Substitutions in an antibody Fv against a Pasteurellaceae DUF4325 domain-containing protein

Target, a DUF4325 domain-containing protein from Pasteurellaceae (possibly a single domain): MTILYVKDFSTTPGARYRHLGKASGEEFRDDVLVPEFEKNKNLIVNLDGVRGYGSSFLDEAFAGLVRLNKFSEDEIKTLVSNIQSTNQSWITELTGYVNDALSAEGSEGK

Starting Fv, with VH and VL each numbered sequentially: VH: QVQLQQPGAELVQPGTSVRLSCKASGYTFTDANMHWVKQRPGQGLEWIGEIFIILDFINYNEKFKTKATLTVDKSSSTAYMQLSSLTSEDSAVYYCTRTVWPTSASVYWGQGTLVTVSA VL: DIQMTQSPASLSASVGETVTITCRASGNIGNFLAWYQQKQGKSPQLLVYNADNLADGVPSRFSGSESGTQYSLKINSLQPEDFGSYYCQHSINRMMTFGSGTKLELK

Modelled complex:
């Protein structure tokens, strides 16, 4: 059982994109999350132990998986369902972004 | 105040189906996942499955995948579980329960519905 | 799949005694373990979440702890209202897995 702790990437997750600063959502997604998810589709991501998350970080890291078009809807839903935190507001927020991205993909994927 | 309201009892015949309801109030229904748990008389707790309401995604215990069907009606804030092809082994109390955290503890439980499958 | 082995299956104790109930996980579940109390004819009630955090309203005589893959619920100075059944539960991998339960009977 592999648990990916975001705190091991950064205890102060940053902005959306690499060019905006350190420990961005884009950096976490591309350098950490995607490689680990490719190895194990039952990956567990734990959000605890960081100072906090900006909405742009959560959106790019997790809803950004949808926008990459690398993973199936079921794979992404499984990943999101395995995310752990004692902070429900982070889970609710990121799940909303993923759901919005999945809905937009259906509209745009004509 | 969070509440999960379930009917108290259902008396049903073998070979039929029954649909159990769990009406949620006191919170935004799509903000939490809903779980279903079985308890036979004098027995322990057995997880049936979960619906991730906002994702419209269902995670079943493999043991129950052909027995139970989980659905929701978002407009009425009601979760449903249908049990099919009832046998005496399906006689149990069935709880709905809500987790606040996707992988954490169930803080809120319904009162349970006692399903009795008569011969 | 990670299984939970709960012990003992039943336990008799007197008011004022201290008891410990244990669960062992077959793999790594971190601190994602909960304890529930169920009184006869009632729904389960959360006692402990994240291995050692007391739920709101739970008396301080209850405590949870972990050591490796072993998790314990300790009840100091038992009260008459403490009898009933106790269950551990993990939810890692989105599967709620309950221990088999411990029936605590007061002498």
């Amino acid at each position: 059982m592999t648990i990916l702790y975001v705190k091991d990437f950064s205890t102060t997750p940053g902005a959306r994109y690499r060019h905006l600063g350190k420990a961005s959502g884009e950096e976490f997604r591309d350098d950490v999350l995607v490689p680990e998810f490719e190895k194990n589709k039952n990956l567990i991501v734990n959000l605890d132990g960081v100072r906090g998350y900006g909405s742009s970080f959560l959106d790019e890291a997790f809803a950004g998986l949808v926008r990459l078009n690398k993973f199936s809807e079921d794979e992404i839903k499984t990943l999101v369902s395995n995310i752990q935190s004692t902070n429900q507001s982070w889970i609710t927020e990121l799940t909303g972004y993923v759901n919005d991205a999945l809905s937009a993909e259906g509209s745009e994927g004509k | 105040q969070v509440q999960l309201q379930q009917p108290g009892a259902e008396l049903v015949q073998p070979g039929t189906s029954v649909r159990l309801s769990c009406k949620a109030s006191g919170y935004t229904f799509t903000d939490a996942n809903m779980h279903w748990v079985k308890q036979r008389p004098g027995q322990g707790l057995e997880w049936i499955g979960e619906i991730f309401i906002i994702l419209d995604f269902i995670n079943y215990n493999e043991k129950f995948k052909t027995k139970a069907t989980l659905t929701v009606d978002k407009s009425s804030s009601t979760a449903y579980m249908q049990l099919s092809s009832l046998t005496s082994e399906d006689s149990a109390v069935y709880y709905c329960t809500r987790t606040v955290w996707p992988t954490s503890a169930s803080v809120y439980w319904g009162q349970g519905t006692l399903v009795t499958v008569s011969a | 799949d990670i299984q939970m082995t709960q012990s003992p299956a039943s336990l008799s104790a007197s008011v004022g005694e201290t008891v410990t109930i244990t669960c062992r996980a077959s793999g790594n579940i971190g601190n994602f373990l909960a304890w529930y109390q169920q009184k006869q004819g009632k729904s389960p009630q959360l006692l402990v979440y994240n291995a050692d955090n007391l739920a709101d309203g739970v008396p301080s005589r209850f405590s949870g702890s972990e050591s490796g893959t072993q998790y314990s619920l300790k009840i100091n100075s038992l009260q008459p209202e403490d009898f009933g059944s106790y269950y551990c539960q993990h939810s890692i991998n989105r599967m709620m897995t309950f221990g088999s339960g411990t029936k605590l009977e007061l002498k």

All structures and binding effects here are computed predictions, with no experimental measurement behind them.

1. The first candidate is VL S91Y in CDR-L3, where the serine makes no steady contact with the target. The substitution is expected to help, and the candidate becomes the reference. The tyrosine makes no steady contact either, and VL R94 stops packing against target N82, so the contacts do not explain the gain. The ring may support the neighboring loops.

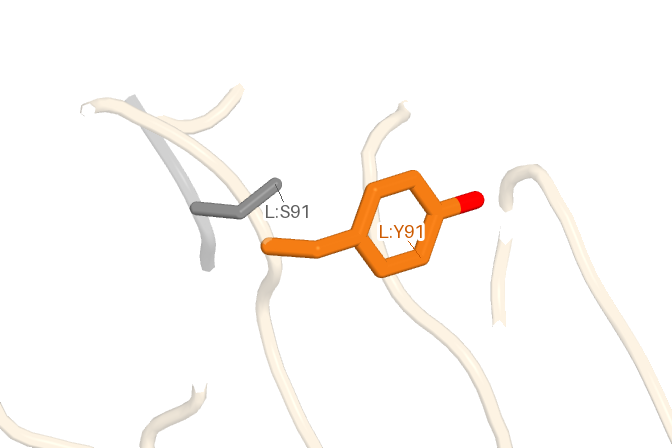
VL S91Y, with no target residue near enough to draw; in close-ups the old side chain is gray, the new one orange and the target blue. Here and below, any dashes link polar atoms that lie close in one sampled model; only those that persist from model to model count as bonds in the text.

2. VH I54L changes a CDR-H2 residue that rests on the target's helical T95 and N99. This candidate is superior by the score and takes over as the reference. Leucine keeps only T95, but VH D31 gains packing on target Q88, and VL F32 on target M1 and I44. Moving the side-chain branch away from the backbone may let the Fv settle more comfortably while staying hydrophobic here.

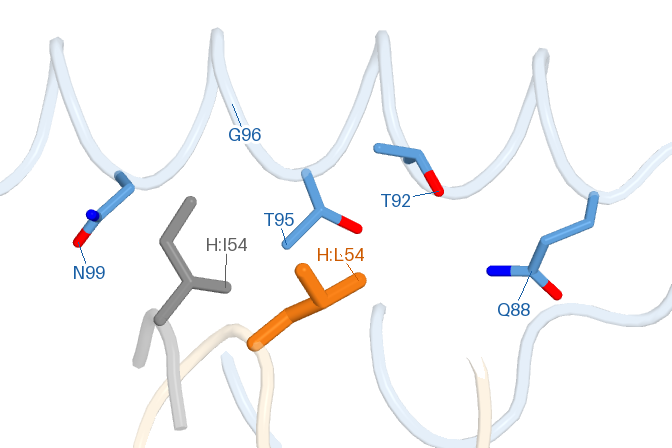
VH I54L beside target Q88, T92, T95, G96 and N99.

3. VH F52L replaces a CDR-H2 ring that lies against target V80, S81 and T95. The predicted effect is negative. Leucine has no steady contact and the pose shifts: VH L54 reaches target N99, but the contacts just gained by VH D31 and VL F32 disappear. Hydrophobicity alone seems insufficient without the reach and broad face of the ring.

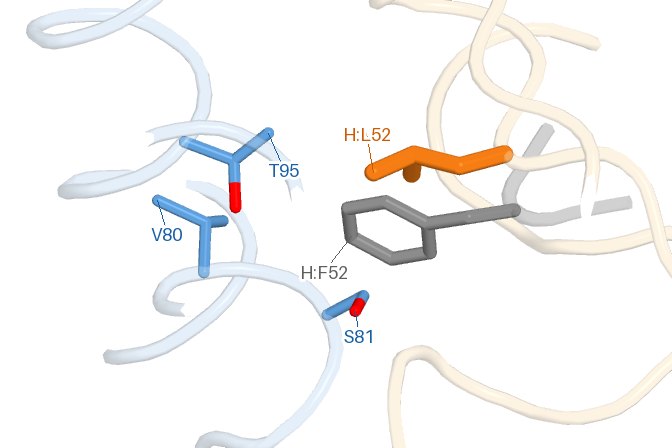
VH F52L with target V80, S81 and T95.

4. VL F32Y adds a hydroxyl to a CDR-L1 ring that packs against target M1, I3 and I44. It is expected to reduce affinity. Tyrosine leaves that patch to pack against and hydrogen-bond with target Q84. VH W101 gains target I91, while VH D31, VL N93 and VL R94 lose their packing on target Q88, N42 and N82, respectively. The new bond apparently does not make up for what is lost.

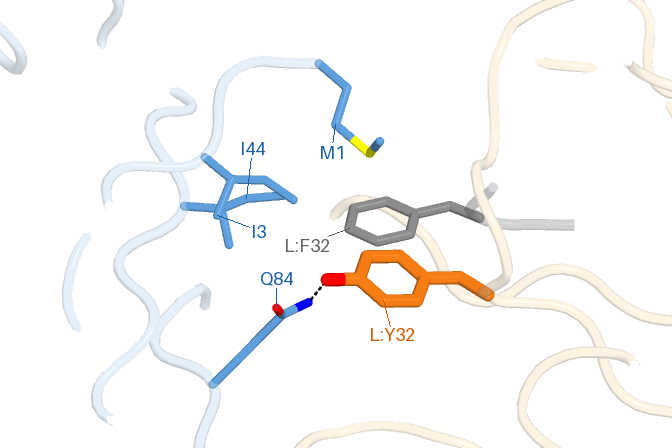
VL F32Y among target M1, I3, I44 and Q84.

5. In CDR-L1, VL N28R alters a residue that only grazes target M1. The candidate is inferior by the score. Arginine finds no steady partner and the pose moves, giving CDR-H3 more contact with target N82, Q88 and I91 while VL F32 leaves M1 and I44 and VH D31 leaves Q88. The long, charged side chain seems to offer nothing here, though the cause of the decline is unclear.

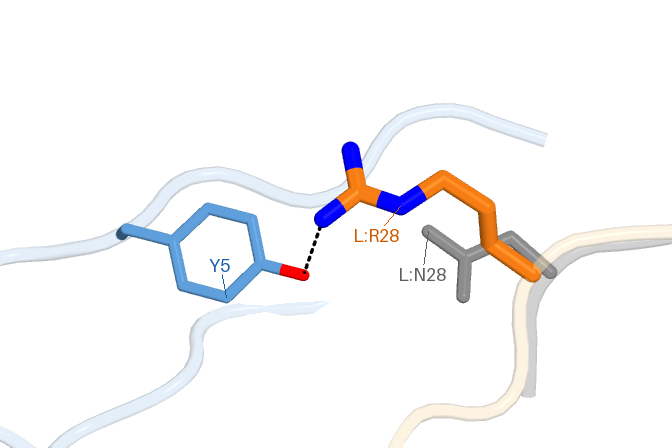
VL N28R near target Y5, with the old binder laid onto the new pose.

6. VL R94H replaces a CDR-L3 arginine that hydrogen-bonds to target S81 and packs against S81 and N82. The substitution is expected to enhance affinity, so the reference now carries it along with VL S91Y and VH I54L. Histidine still packs on S81, and a backbone hydrogen bond forms with N82. The pose shifts, bringing VH V100 onto target Q88 and VH W101 onto Q88 and I91, while VH D31 leaves Q88 and VL F32 leaves M1 and I44. A compact ring may fit this polar helical surface better. Candidate 5 has a similar exchange of contacts, so the shift alone is unlikely to explain the gain.

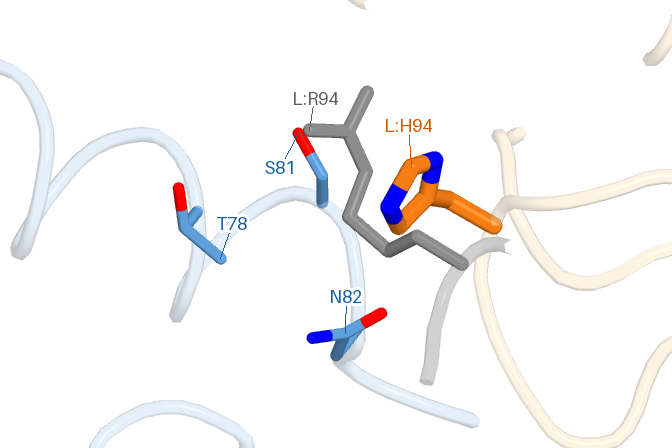
VL R94H beside target T78, S81 and N82.

7. VH S104K changes a CDR-H3 serine with no steady target contact. The predicted effect is strongly negative, and the Fv can no longer be placed with confidence. Lysine may crowd the interface or distort a loop whose preceding residues all touch the target. Having no contacts does not make a position free to change.

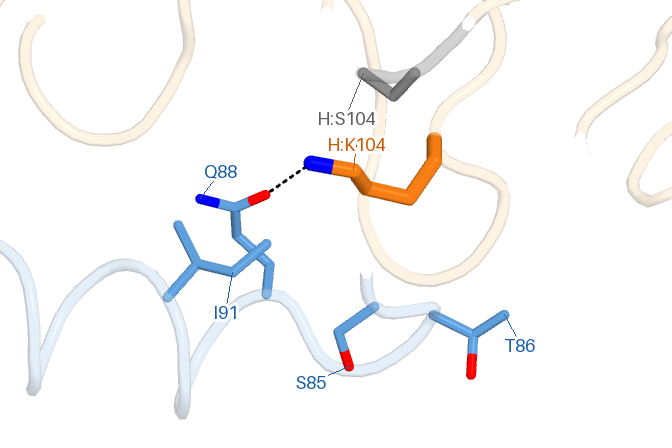
VH S104K with target S85, T86, Q88 and I91.

8. Next door, VH T103V alters a threonine that packs against target N82 and Q84 and hydrogen-bonds to the backbone of I83. This is expected to hurt. Valine holds no steady contact, although it is nearly the same shape. That points to the threonine hydroxyl as what ties this position to the target loop.

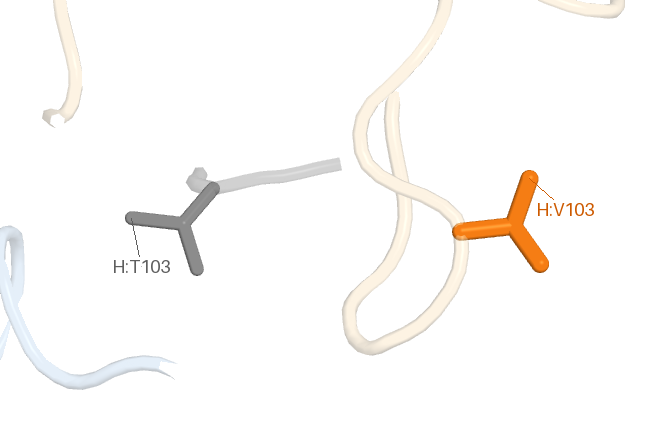
VH T103V, with the old binder laid onto the new pose and no target residue close enough to show.

9. VH P102N replaces the CDR-H3 proline that sits against target S81. By the score, the candidate is inferior to the reference. Asparagine keeps that contact and adds a hydrogen bond to the backbone of target V80, but VH T103 loses its packing on N82. Proline's restraint on the loop is probably worth more than the extra bond.

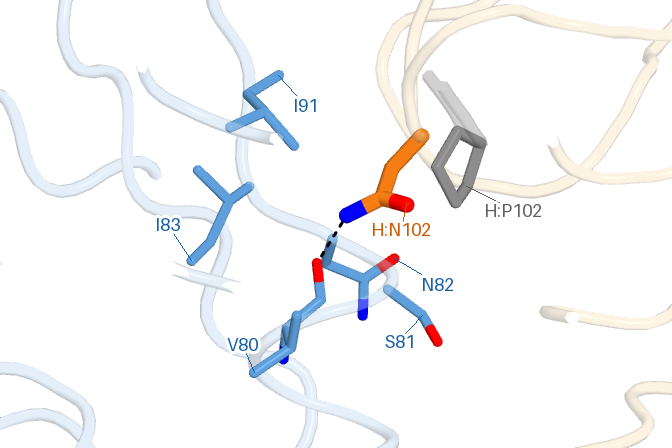
VH P102N among target V80, S81, N82, I83 and I91.

10. VL N93P puts proline into CDR-L3, at a residue that only brushes target M1, I44 and N82. A large reduction in affinity is predicted. Proline packs on N82, VL H94 gains a hydrogen bond to N82 but loses S81, and VH F57 trades target D74 for S81. VL I92 also loses its backbone hydrogen bond to target Q84. Proline restricts the backbone and lacks an amide hydrogen, so it plausibly forces the loop out of register.

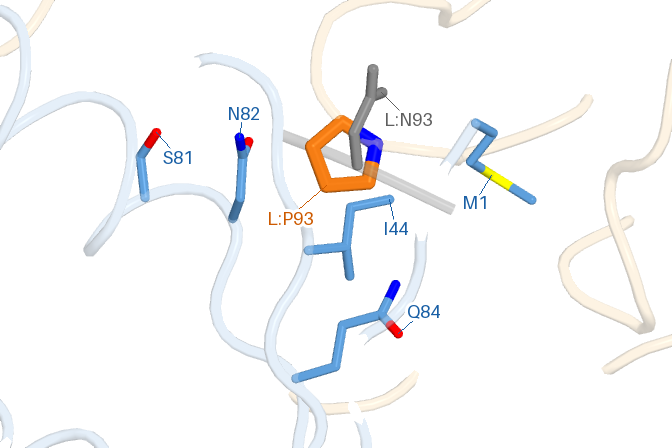
VL N93P with target M1, I44, S81, N82 and Q84.

11. VL F32Y returns on the current reference, where the phenylalanine packs against target Q84. The predicted effect is again negative. Tyrosine keeps Q84 and hydrogen-bonds to N46 on a target strand, while VH F57 loses target D74. In both backgrounds the hydroxyl finds a partner without a net benefit, perhaps because satisfying it disturbs the fit elsewhere.

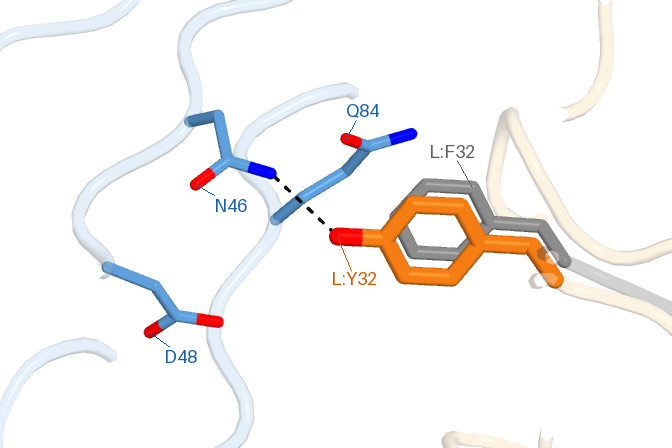
VL F32Y beside target N46, D48 and Q84.

12. VH W101D replaces the CDR-H3 tryptophan that covers target S85, T86, Q88 and I91 and hydrogen-bonds to the S85 backbone. It is expected to hurt badly, and no reliable pose emerges. Tryptophan offers both a broad surface and a hydrogen-bond donor where the target loop meets a helix. Aspartate offers neither, and would probably bring an unpaired charge close to I91.

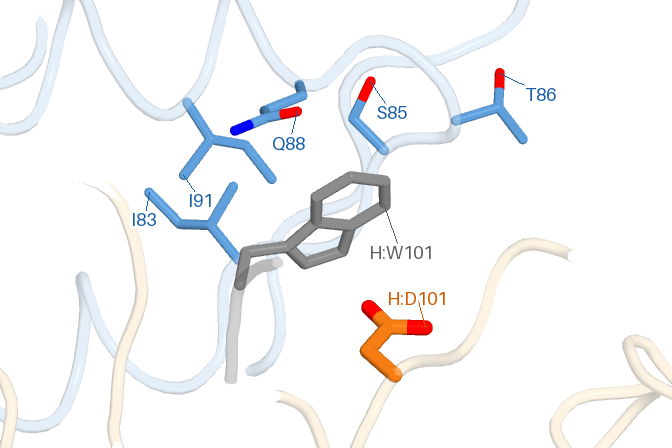
VH W101D laid onto the earlier design's pose, with target I83, S85, T86, Q88 and I91.

13. VH F52S revisits the ring packed against target V80, S81 and T95. This candidate is far inferior by the score, and its placement on the target is uncertain. Serine removes even more nonpolar surface than leucine does and fares worse, supporting the idea that this site needs a large hydrophobic side chain.

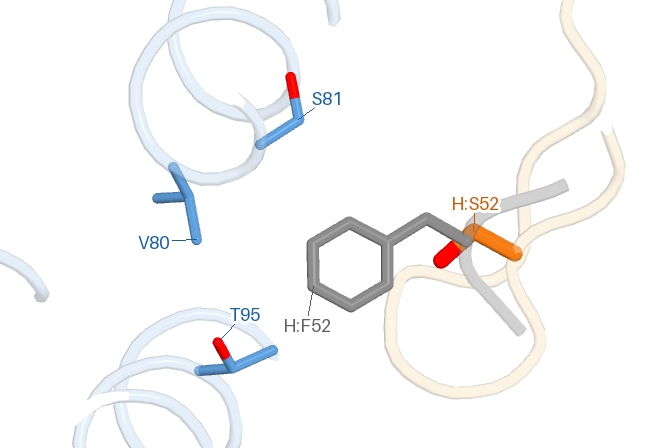
VH F52S facing target V80, S81 and T95.

14. VH L55S changes a CDR-H2 leucine that nestles among target K77, V80, T95 and N99, with a backbone hydrogen bond to K77. Affinity is expected to fall sharply, and there is no trustworthy pose to inspect. Serine could in principle keep a backbone bond, so the likelier cause is the loss of nonpolar bulk between these helical stretches.

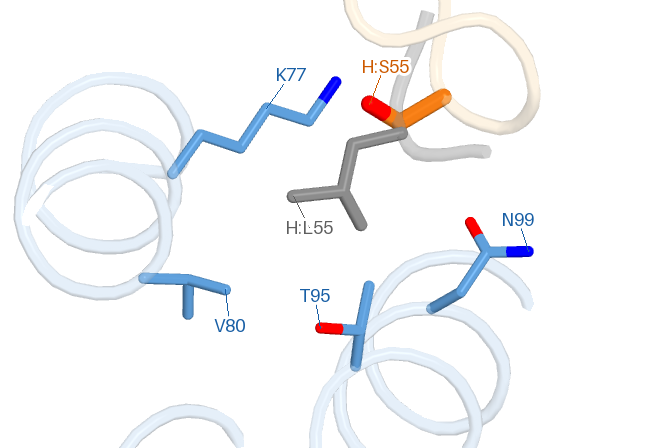
VH L55S laid onto the earlier design's pose, with target K77, V80, T95 and N99.

15. VL I92N alters the CDR-L3 residue that makes a backbone hydrogen bond with target Q84. The predicted effect is large and negative, leaving the binding mode unresolved. A backbone contact alone does not explain this. The isoleucine packs on target I44 in the starting design, so it may shield that nonpolar area or help hold the loop's shape.

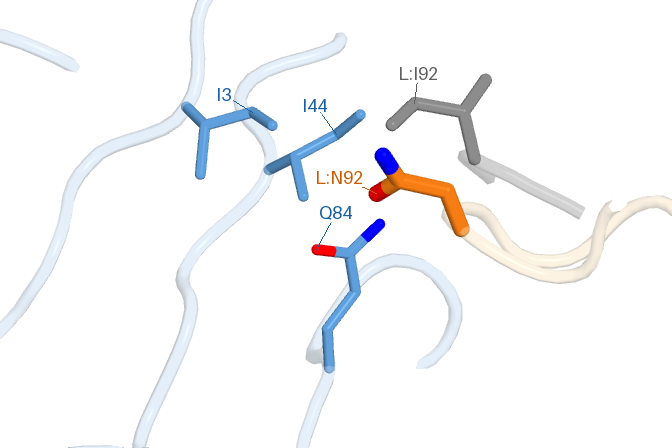
VL I92N near target I3, I44 and Q84.

16. VL F32N swaps the ring resting on target Q84 for a small amide. The substitution is expected to reduce affinity greatly, and no dependable pose is found. Asparagine could hydrogen-bond with glutamine, but the tyrosine candidates already suggest that such a bond is not enough. Here the packing surface of the ring is gone as well.

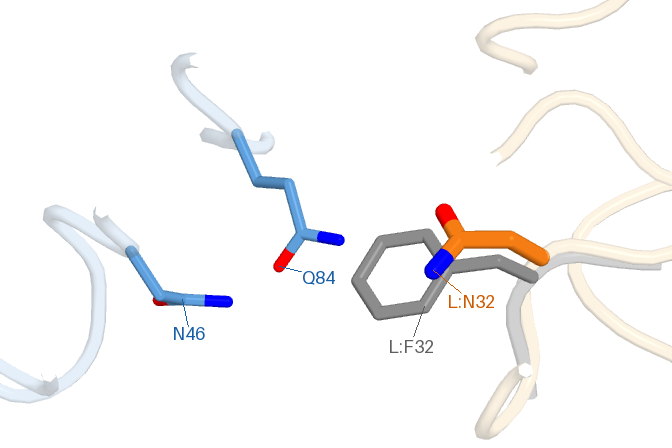
VL F32N laid onto the earlier design's pose, with target N46 and Q84.

17. VL F32K puts a flexible, charged side chain in place of that same ring on target Q84. It is expected to hurt, though less than asparagine. The Fv adopts a different pose, in which lysine has no steady contact. Every replacement tried here is more polar than phenylalanine and scores below it, suggesting a preference for a plain nonpolar ring.

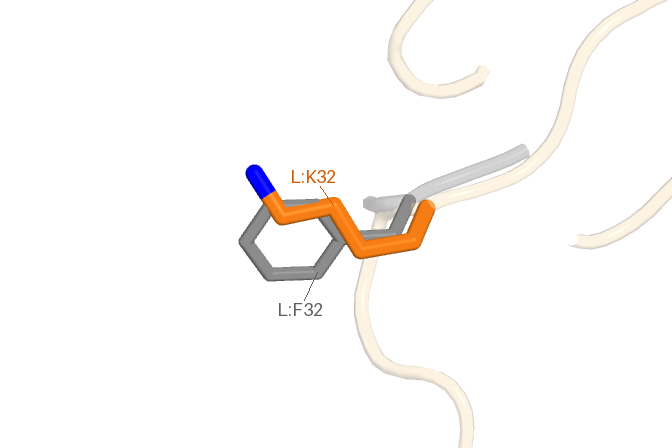
VL F32K, with the old binder laid onto the new pose and no target residue within drawing range.

The best design is candidate 6, carrying VH I54L, VL S91Y and VL R94H. It is far superior to the start by the score, although its predicted interface is only moderately confident.

Final sequence: VH: QVQLQQPGAELVQPGTSVRLSCKASGYTFTDANMHWVKQRPGQGLEWIGEIFILLDFINYNEKFKTKATLTVDKSSSTAYMQLSSLTSEDSAVYYCTRTVWPTSASVYWGQGTLVTVSA VL: DIQMTQSPASLSASVGETVTITCRASGNIGNFLAWYQQKQGKSPQLLVYNADNLADGVPSRFSGSESGTQYSLKINSLQPEDFGSYYCQHYINHMMTFGSGTKLELK

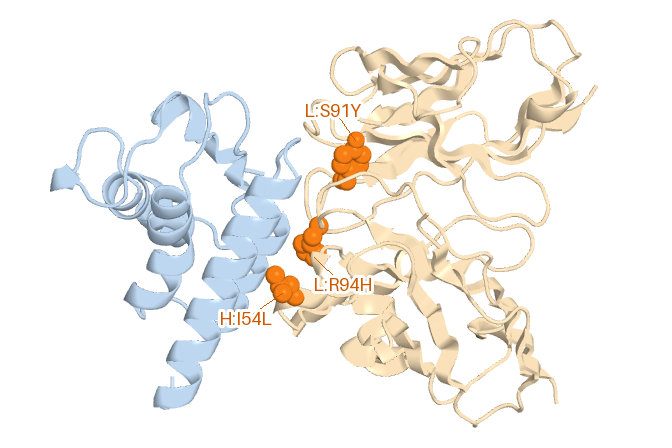
The final complex, with the target pale blue, the binder pale orange and the side chains that differ from the start as orange spheres.

On the target's helical surface around K77, V80, S81, T95 and N99, the predictions favor hydrophobic cover from CDR-H2: an aromatic ring at VH 52 and leucines at VH 54 and 55. VH F57 extends this to target D74 and T78, but is never varied.

Along target S81 to I91, they favor a large aromatic with a donor at VH W101, a rigid VH P102, a hydroxyl at VH T103 for the target backbone, and a small residue at VH 104. Around target S81, N82 and Q84, the preferred light chain has a compact VL H94, nonpolar VL F32 and I92, and VL Y91, whose predicted benefit appears indirect.

The predictions argue against shrinking the hydrophobic anchors or making them polar, against proline at VL 93, and against the long positive side chains tried at VH 104, VL 28 and VL 32. An added hydrogen bond is not reason enough for a substitution when it costs packing or loop shape.